# Reshaping a nanobody against an acid phosphatase

Our starting design is a nanobody that sits mainly against one helix of its target, an acid phosphatase from Xanthomonadales.

Target: MNISPLRLKSALLGLTLLVSAAAHADDTPRYLDDAKLHELQTIIAPPSVPGSPEDRADRAVTDRAYAAARGKDEAALAKKEEEFDAFAFARVLGPGFDASKLPHTAALFTEVQKETAKAVKEAKNHWQRDRPCPLDSCHKDPEGDEKNLKKKSYGYPSGHSTRATVFAVLLGKLMPQRTDALAGYARDVGWRRVVRGVHTPQDIFAGRVFGQALAAAFLANPALQKDMEAAEAELTAAGLTAPMGEAKAAMVQ

Starting nanobody: QVKLEESGGGLVQAGGSLRLSCAASGRSSGLKISGWFRQTPGKERELVAAISRSGSFIHYADSVKGRFTISRDNAKSTVYLQMNSLKPEDTAVYYCAAKELYSAETYWGPGTQVTVSS

This is the structural model for those sequences.
Amino acid sequence: MNISPLRLKSALLGLTLLVSAAAHADDTPRYLDDAKLHELQTIIAPPSVPGSPEDRADRAVTDRAYAAARGKDEAALAKKEEEFDAFAFARVLGPGFDASKLPHTAALFTEVQKETAKAVKEAKNHWQRDRPCPLDSCHKDPEGDEKNLKKKSYGYPSGHSTRATVFAVLLGKLMPQRTDALAGYARDVGWRRVVRGVHTPQDIFAGRVFGQALAAAFLANPALQKDMEAAEAELTAAGLTAPMGEAKAAMVQ
Amino acid sequence: QVKLEESGGGLVQAGGSLRLSCAASGRSSGLKISGWFRQTPGKERELVAAISRSGSFIHYADSVKGRFTISRDNAKSTVYLQMNSLKPEDTAVYYCAAKELYSAETYWGPGTQVTVSS
């Protein structure tokens, strides 16, 4: 199908894989259906009881991290990471990891991100844990940069932590030599949500567990396996997977 | 062990055609990504074309687009490179490469010489 680029921006990224179809098909999941996402929302433990010693200790970490980082480079980086997708991992993987050069990889991770966001939204509505509010930050400056992060969603599990974990696991499959660096970056993304004052460590760790479970469910899905094959071939052609080796004469020659 | 063996190289006049074959043997059923690389003396090996096992991804270097076609026959565990409109700058040792999905290890053939005379 040659006209795929004419769909919406996200549909442009779906150009090569989607043949038809009805207008509502853009919201139809490619990998994980609603039943699977619902099943997974309780794989993470219940959050701490509000006001309990565990809850207060957890929130105190965010209070201290937020206060300590105000006006510093880490806080600025945490703010920039509000817009976070799989191509943020170019920071670990290098400038060749660029959506404009990697259409198959971009289409894969756009769909993974969409389905992960839906799973996180449902899990947040199930657990209904309030976000932290360090230094009354969730009530200040209704026109400020932080209002959209604080105002209308629950905190458990963290969306950034969940997405970063899913991306790191899938990218670690595609580039196994980078697995530790990818996992490290994903953890740092999560910590910077604490620095940003919008999550507690408990929210971040739950996002890691949830993201690992989602990544496993993704990897078990046959359509994802096929799209991962195309993405790995694309990344290999771009020189981002295994390094080129020298040819070796066969032992039998 | 997986073994790759190229055939079909040789000497050809400019404007001519050659078809390279890369047969995989041994435990080759897990090979999901295949490609052709080429190398001239003193230069780095460069990608010519790549193909996924399903055929959902195919890539060509800019220098060969429209002249070369990569294909595969999964039943025969064989990958092909049809090279048309050959130019002297296509002269190189051509290597078949393949890897399993999610693997850091790439298998390589011993290479086959392609020489394009003026």

Numbering runs sequentially along each chain, without an antibody scheme. Every structure and every effect on binding here is computed, and none is measured.

The binder's CDR2 meets target Glu229 through Ser52 and Ser54, and lays Phe57 across His104, Ala230, Ala233, Glu234 and Ala237. CDR3 gathers around target Glu232 with Lys99, Leu101 and Tyr102, while Ile33, Leu47 and His59 touch the same helix. We compare each variant with the baseline, our best design so far.

## 1. K99R

Following K99R, the binder is predicted to bind far less tightly. Lys99 forms a salt bridge with target Glu232. Arginine keeps the charge, yet the variant finds no reliable pose, so its broader tip may fit poorly. We keep lysine.

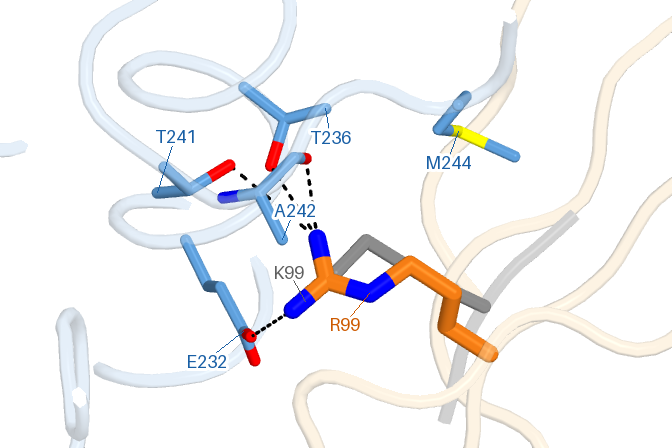
K99R near target Glu232 and Thr236, with the old side chain gray, the new one orange and target residues blue. These views use one predicted model apiece and draw its polar contacts as dashes; the text goes by what most predictions agree on, which may be fewer bonds.

## 2. Y102F

As a result of Y102F, predicted affinity decreases. Tyr102 rests against target Lys173 and Met228, and its backbone hydrogen-bonds to Glu232. Phenylalanine could do both, but its pose is uncertain. The hydroxyl seems to matter, although these contacts don't show why. Tyrosine stays.

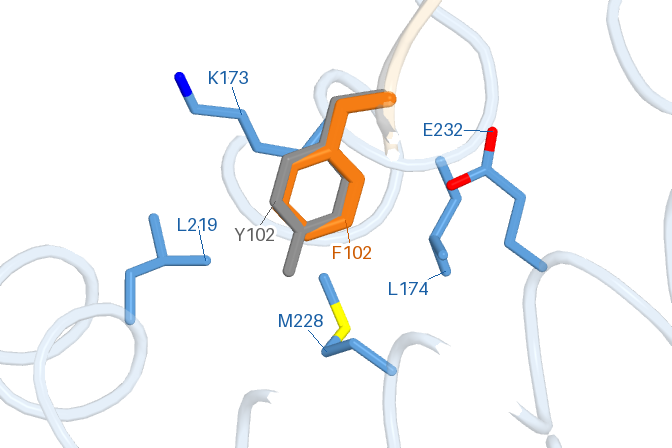
Y102F among target Lys173, Leu174, Met228 and Glu232.

## 3. S56T and A104V

As for S56T with A104V, the binder ends up binding better in the model. Ser56 only grazes the target, whereas Thr56 makes a backbone hydrogen bond to its His104. The binder's own position 104 goes from brushing target Pro176 to packing against it, plausibly because valine offers more nonpolar surface. Binder Arg53 also gains a backbone hydrogen bond to Glu229. We can't divide the credit, and both mutations join the baseline.

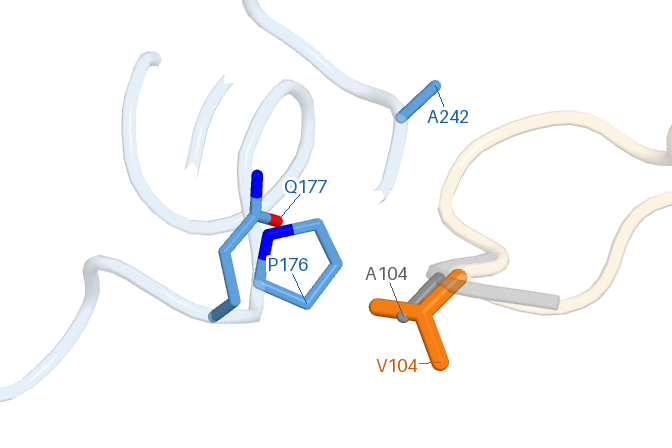
A104V beside target Pro176, Gln177 and Ala242.

## 4. S54F, Y102F and V104I

Following S54F, Y102F and V104I, we expect much weaker binding. No dependable pose emerges. Phe54 lacks the hydroxyl with which Ser54 hydrogen-bonds to target Glu229, Tyr102 loses its hydroxyl again, and isoleucine adds bulk by target Pro176. Any of these could contribute, and we keep none.

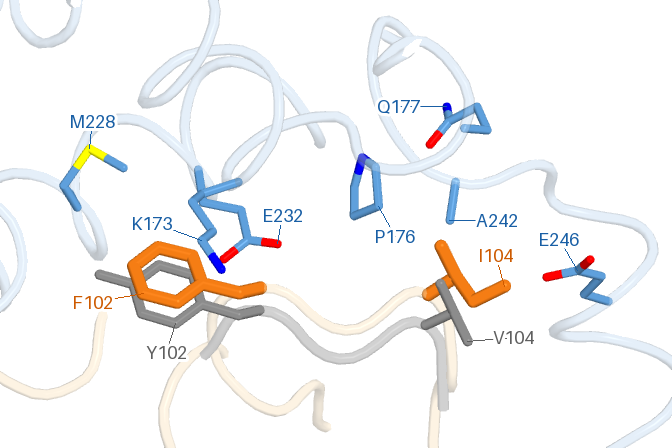
Y102F and V104I with target Lys173, Pro176, Met228 and Glu232.

## 5. S54R and Y102F

As a result of S54R and Y102F, computed affinity falls sharply. Arginine might seem a natural partner for target Glu229, but it replaces a short hydrogen bond with a long, flexible chain, and the pose is unresolved. With Y102F present, we can't judge it separately. The baseline stands.

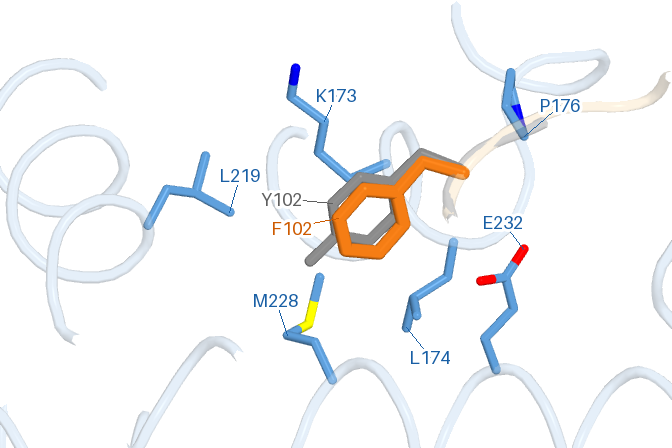
Y102F near target Lys173, Leu174 and Met228.

## 6. S52D and F57Y

As for S52D with F57Y, the binder ends up with worse predicted binding. Tyr57 covers the same target residues as phenylalanine. Asp52 hydrogen-bonds to the backbone of target Ala230, but brings a negative charge close to Glu229. Binder Arg53 trades its backbone hydrogen bond to that glutamate for a salt bridge, and Ser54 loses its hydrogen bonds there. Repulsion may be disturbing the loop. We drop both mutations.

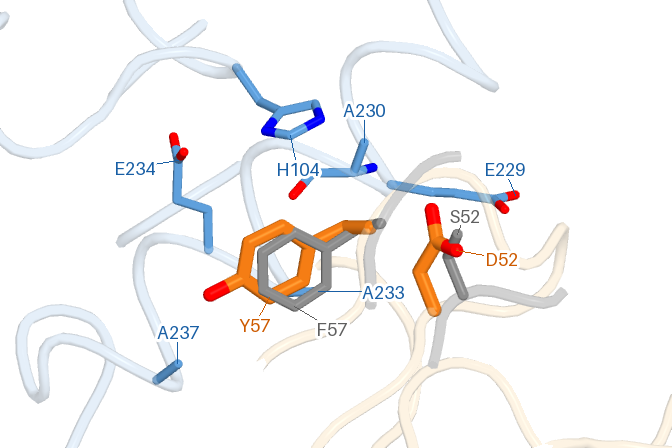
S52D and F57Y along target His104, Glu229, Ala230 and Ala233.

## 7. S52T and S103L

Following S52T and S103L, the binder should bind far less tightly, by our prediction. Ser52 lies against target Glu229, while Ser103 hardly reaches Glu232. Both replacements add branched bulk, and the variant has no trustworthy pose. The contacts don't identify a culprit, so both serines remain.

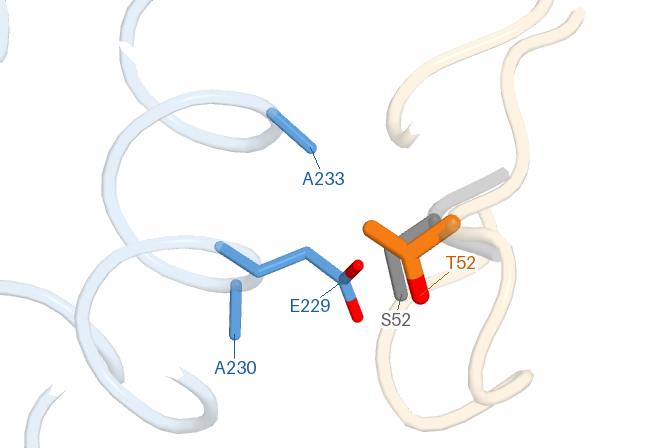
S52T beside target Glu229, Ala230 and Ala233.

## 8. F57N and Y102V

As a result of F57N and Y102V, modelled affinity drops steeply. Both aromatic rings go: one from the alanine-rich face of the target helix, the other from its Lys173, Leu174 and Met228. Smaller side chains probably can't cover these surfaces, and the placement becomes uncertain. We retain the rings.

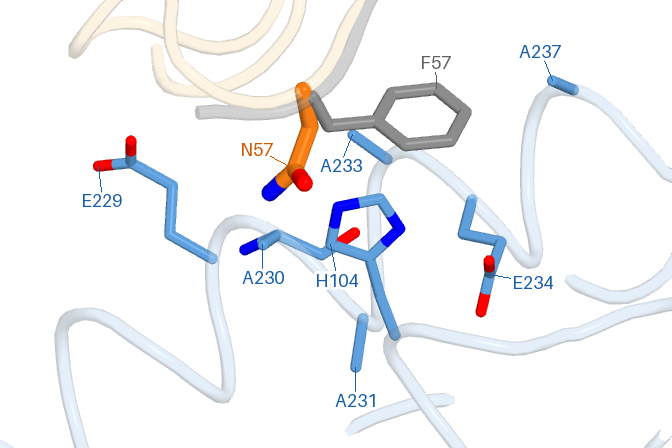
F57N, laid onto the baseline pose, with target His104, Ala233, Glu234 and Ala237.

## 9. R53Y

As for R53Y, the binder ends up binding better in the prediction. Tyrosine makes the same backbone hydrogen bond to target Glu229 as arginine, so the contacts don't explain the gain. Notice that a positive charge here is apparently dispensable, even beside a glutamate. Tyr53 enters the baseline.

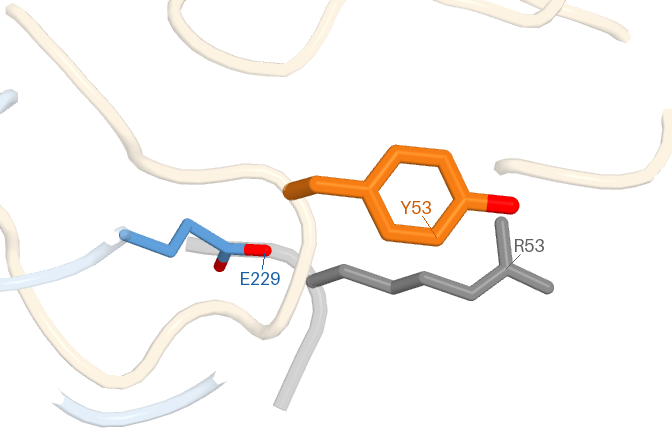
R53Y next to target Glu229.

## 10. S52R

Following S52R, binding is expected to be much weaker. Ser52 sits directly against target Glu229, and with arginine we get no credible pose. Such a long, charged side chain may be hard to accommodate so near the helix, despite the opposite charge. The baseline is unchanged.

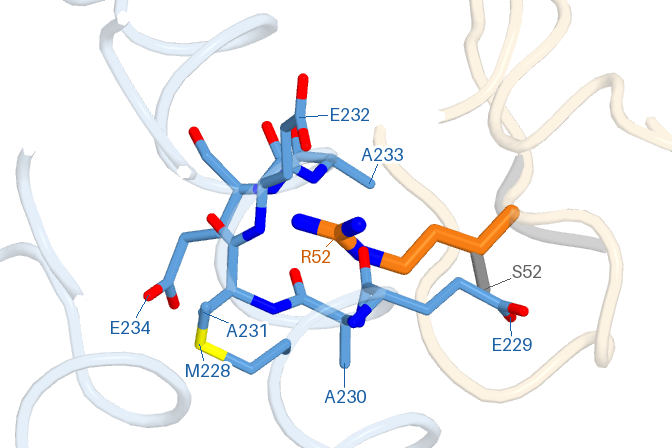
S52R, overlaid on the baseline pose, near target Glu229, Ala230 and Ala233.

## 11. Y102D, V104I and Y107V

As a result of Y102D, V104I and Y107V, predicted affinity decreases greatly. Aspartate removes the ring from target Lys173 and Met228 and puts an acid near Glu232, a plausible reason the pose is unsettled. But the residue at target Pro176 also grows, and Tyr107, which has no steady target contact, might support the loop. We discard all three.

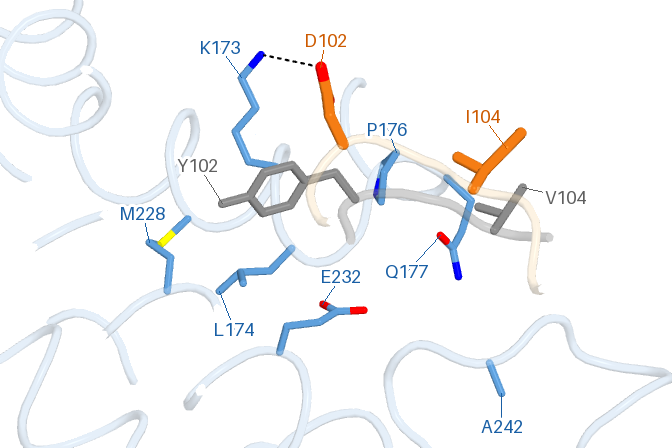
Y102D and V104I with target Lys173, Pro176, Met228 and Glu232.

## 12. A97T, K99N and T106N

As for A97T, K99N and T106N, the binder ends up binding far worse in the model. Ala97 makes no lasting contact, and Thr106 only skims target Pro243. Neutral Asn99 cannot preserve the salt bridge to Glu232, making it our likeliest suspect for the unreliable pose, though it isn't tested alone. None is adopted.

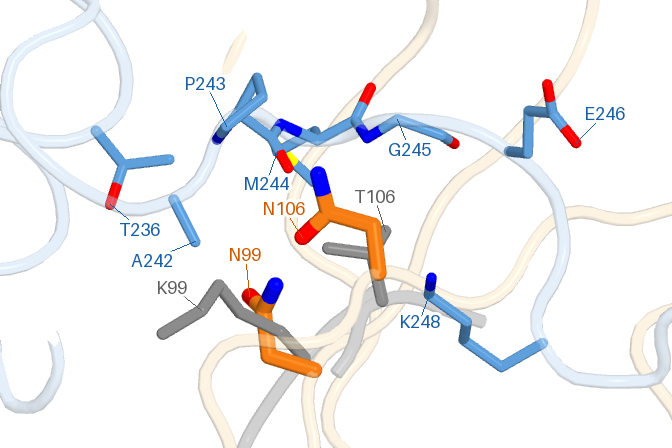
K99N and T106N, placed on the baseline pose, near target Thr236, Pro243 and Glu246.

## 13. S52L, S54D and V104T

Following S52L, S54D and V104T, the binder is predicted to bind more tightly. Leu52 extends serine's contact with target Glu229 to Ala230 and Ala233, whose methyl groups suit a hydrophobic partner. Asp54 gives up serine's hydrogen bonds and sits near the like-charged Glu229, but gains a salt bridge to target Lys226. Thr104 keeps Pro176 and adds the polar Gln177.

Meanwhile, binder Tyr53 packs against Glu229 and hydrogen-bonds to both it and Lys226. Phe57 loses contact with target Ala230, and Tyr102 with Met228. The gain belongs to the combination, which becomes the baseline.

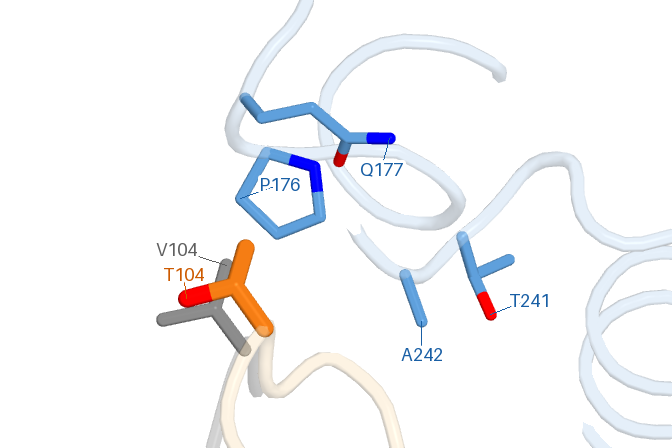
V104T beside target Pro176 and Gln177.

## 14. I33M, F57H and Y102K

As a result of I33M, F57H and Y102K, computed affinity falls a long way. Ile33, against target Glu232, Ala233 and Thr236, becomes more flexible. Position 57 becomes more polar over the alanines, and Lys102 brings a positive charge toward target Lys173. Each could help explain why no convincing pose appears, and we keep none.

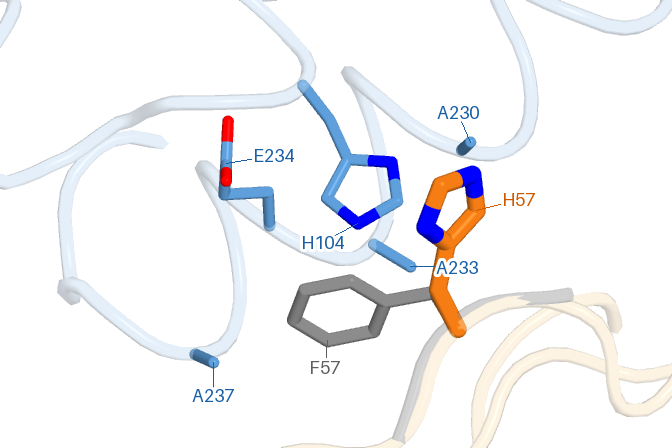
F57H, superimposed on the baseline pose, with target His104, Ala233, Glu234 and Ala237.

## What this target wants

Our best design is variant 13, carrying S52L, R53Y, S54D, S56T and A104T. It has a confidently modelled interface and is predicted to bind far better than the start.

Final nanobody: QVKLEESGGGLVQAGGSLRLSCAASGRSSGLKISGWFRQTPGKERELVAAILYDGTFIHYADSVKGRFTISRDNAKSTVYLQMNSLKPEDTAVYYCAAKELYSTETYWGPGTQVTVSS

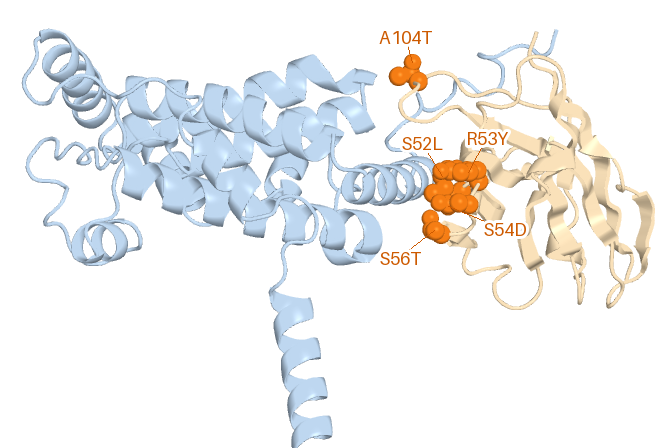
The final complex, with the target pale blue, the binder pale orange and side chains that differ from the start as orange spheres.

The predictions favor keeping binder Lys99 paired with target Glu232, and Tyr102 against Lys173 and Leu174. They favor hydrophobic cover for the helix around Ala233 and Ala237, supplied by Ile33, Leu47, Leu52 and Phe57. Toward target Lys226 and Glu229, they favor Tyr53 with an acidic Asp54, and at Pro176 a compact, branched valine or threonine. The evidence for positions 33, 54, 56, 57 and 104, and for Leu52, comes only from combined mutations.

They argue against a charge at position 52, and against assuming that arginine helps wherever the target offers a glutamate. Even the conservative swaps K99R and Y102F weaken predicted binding on their own.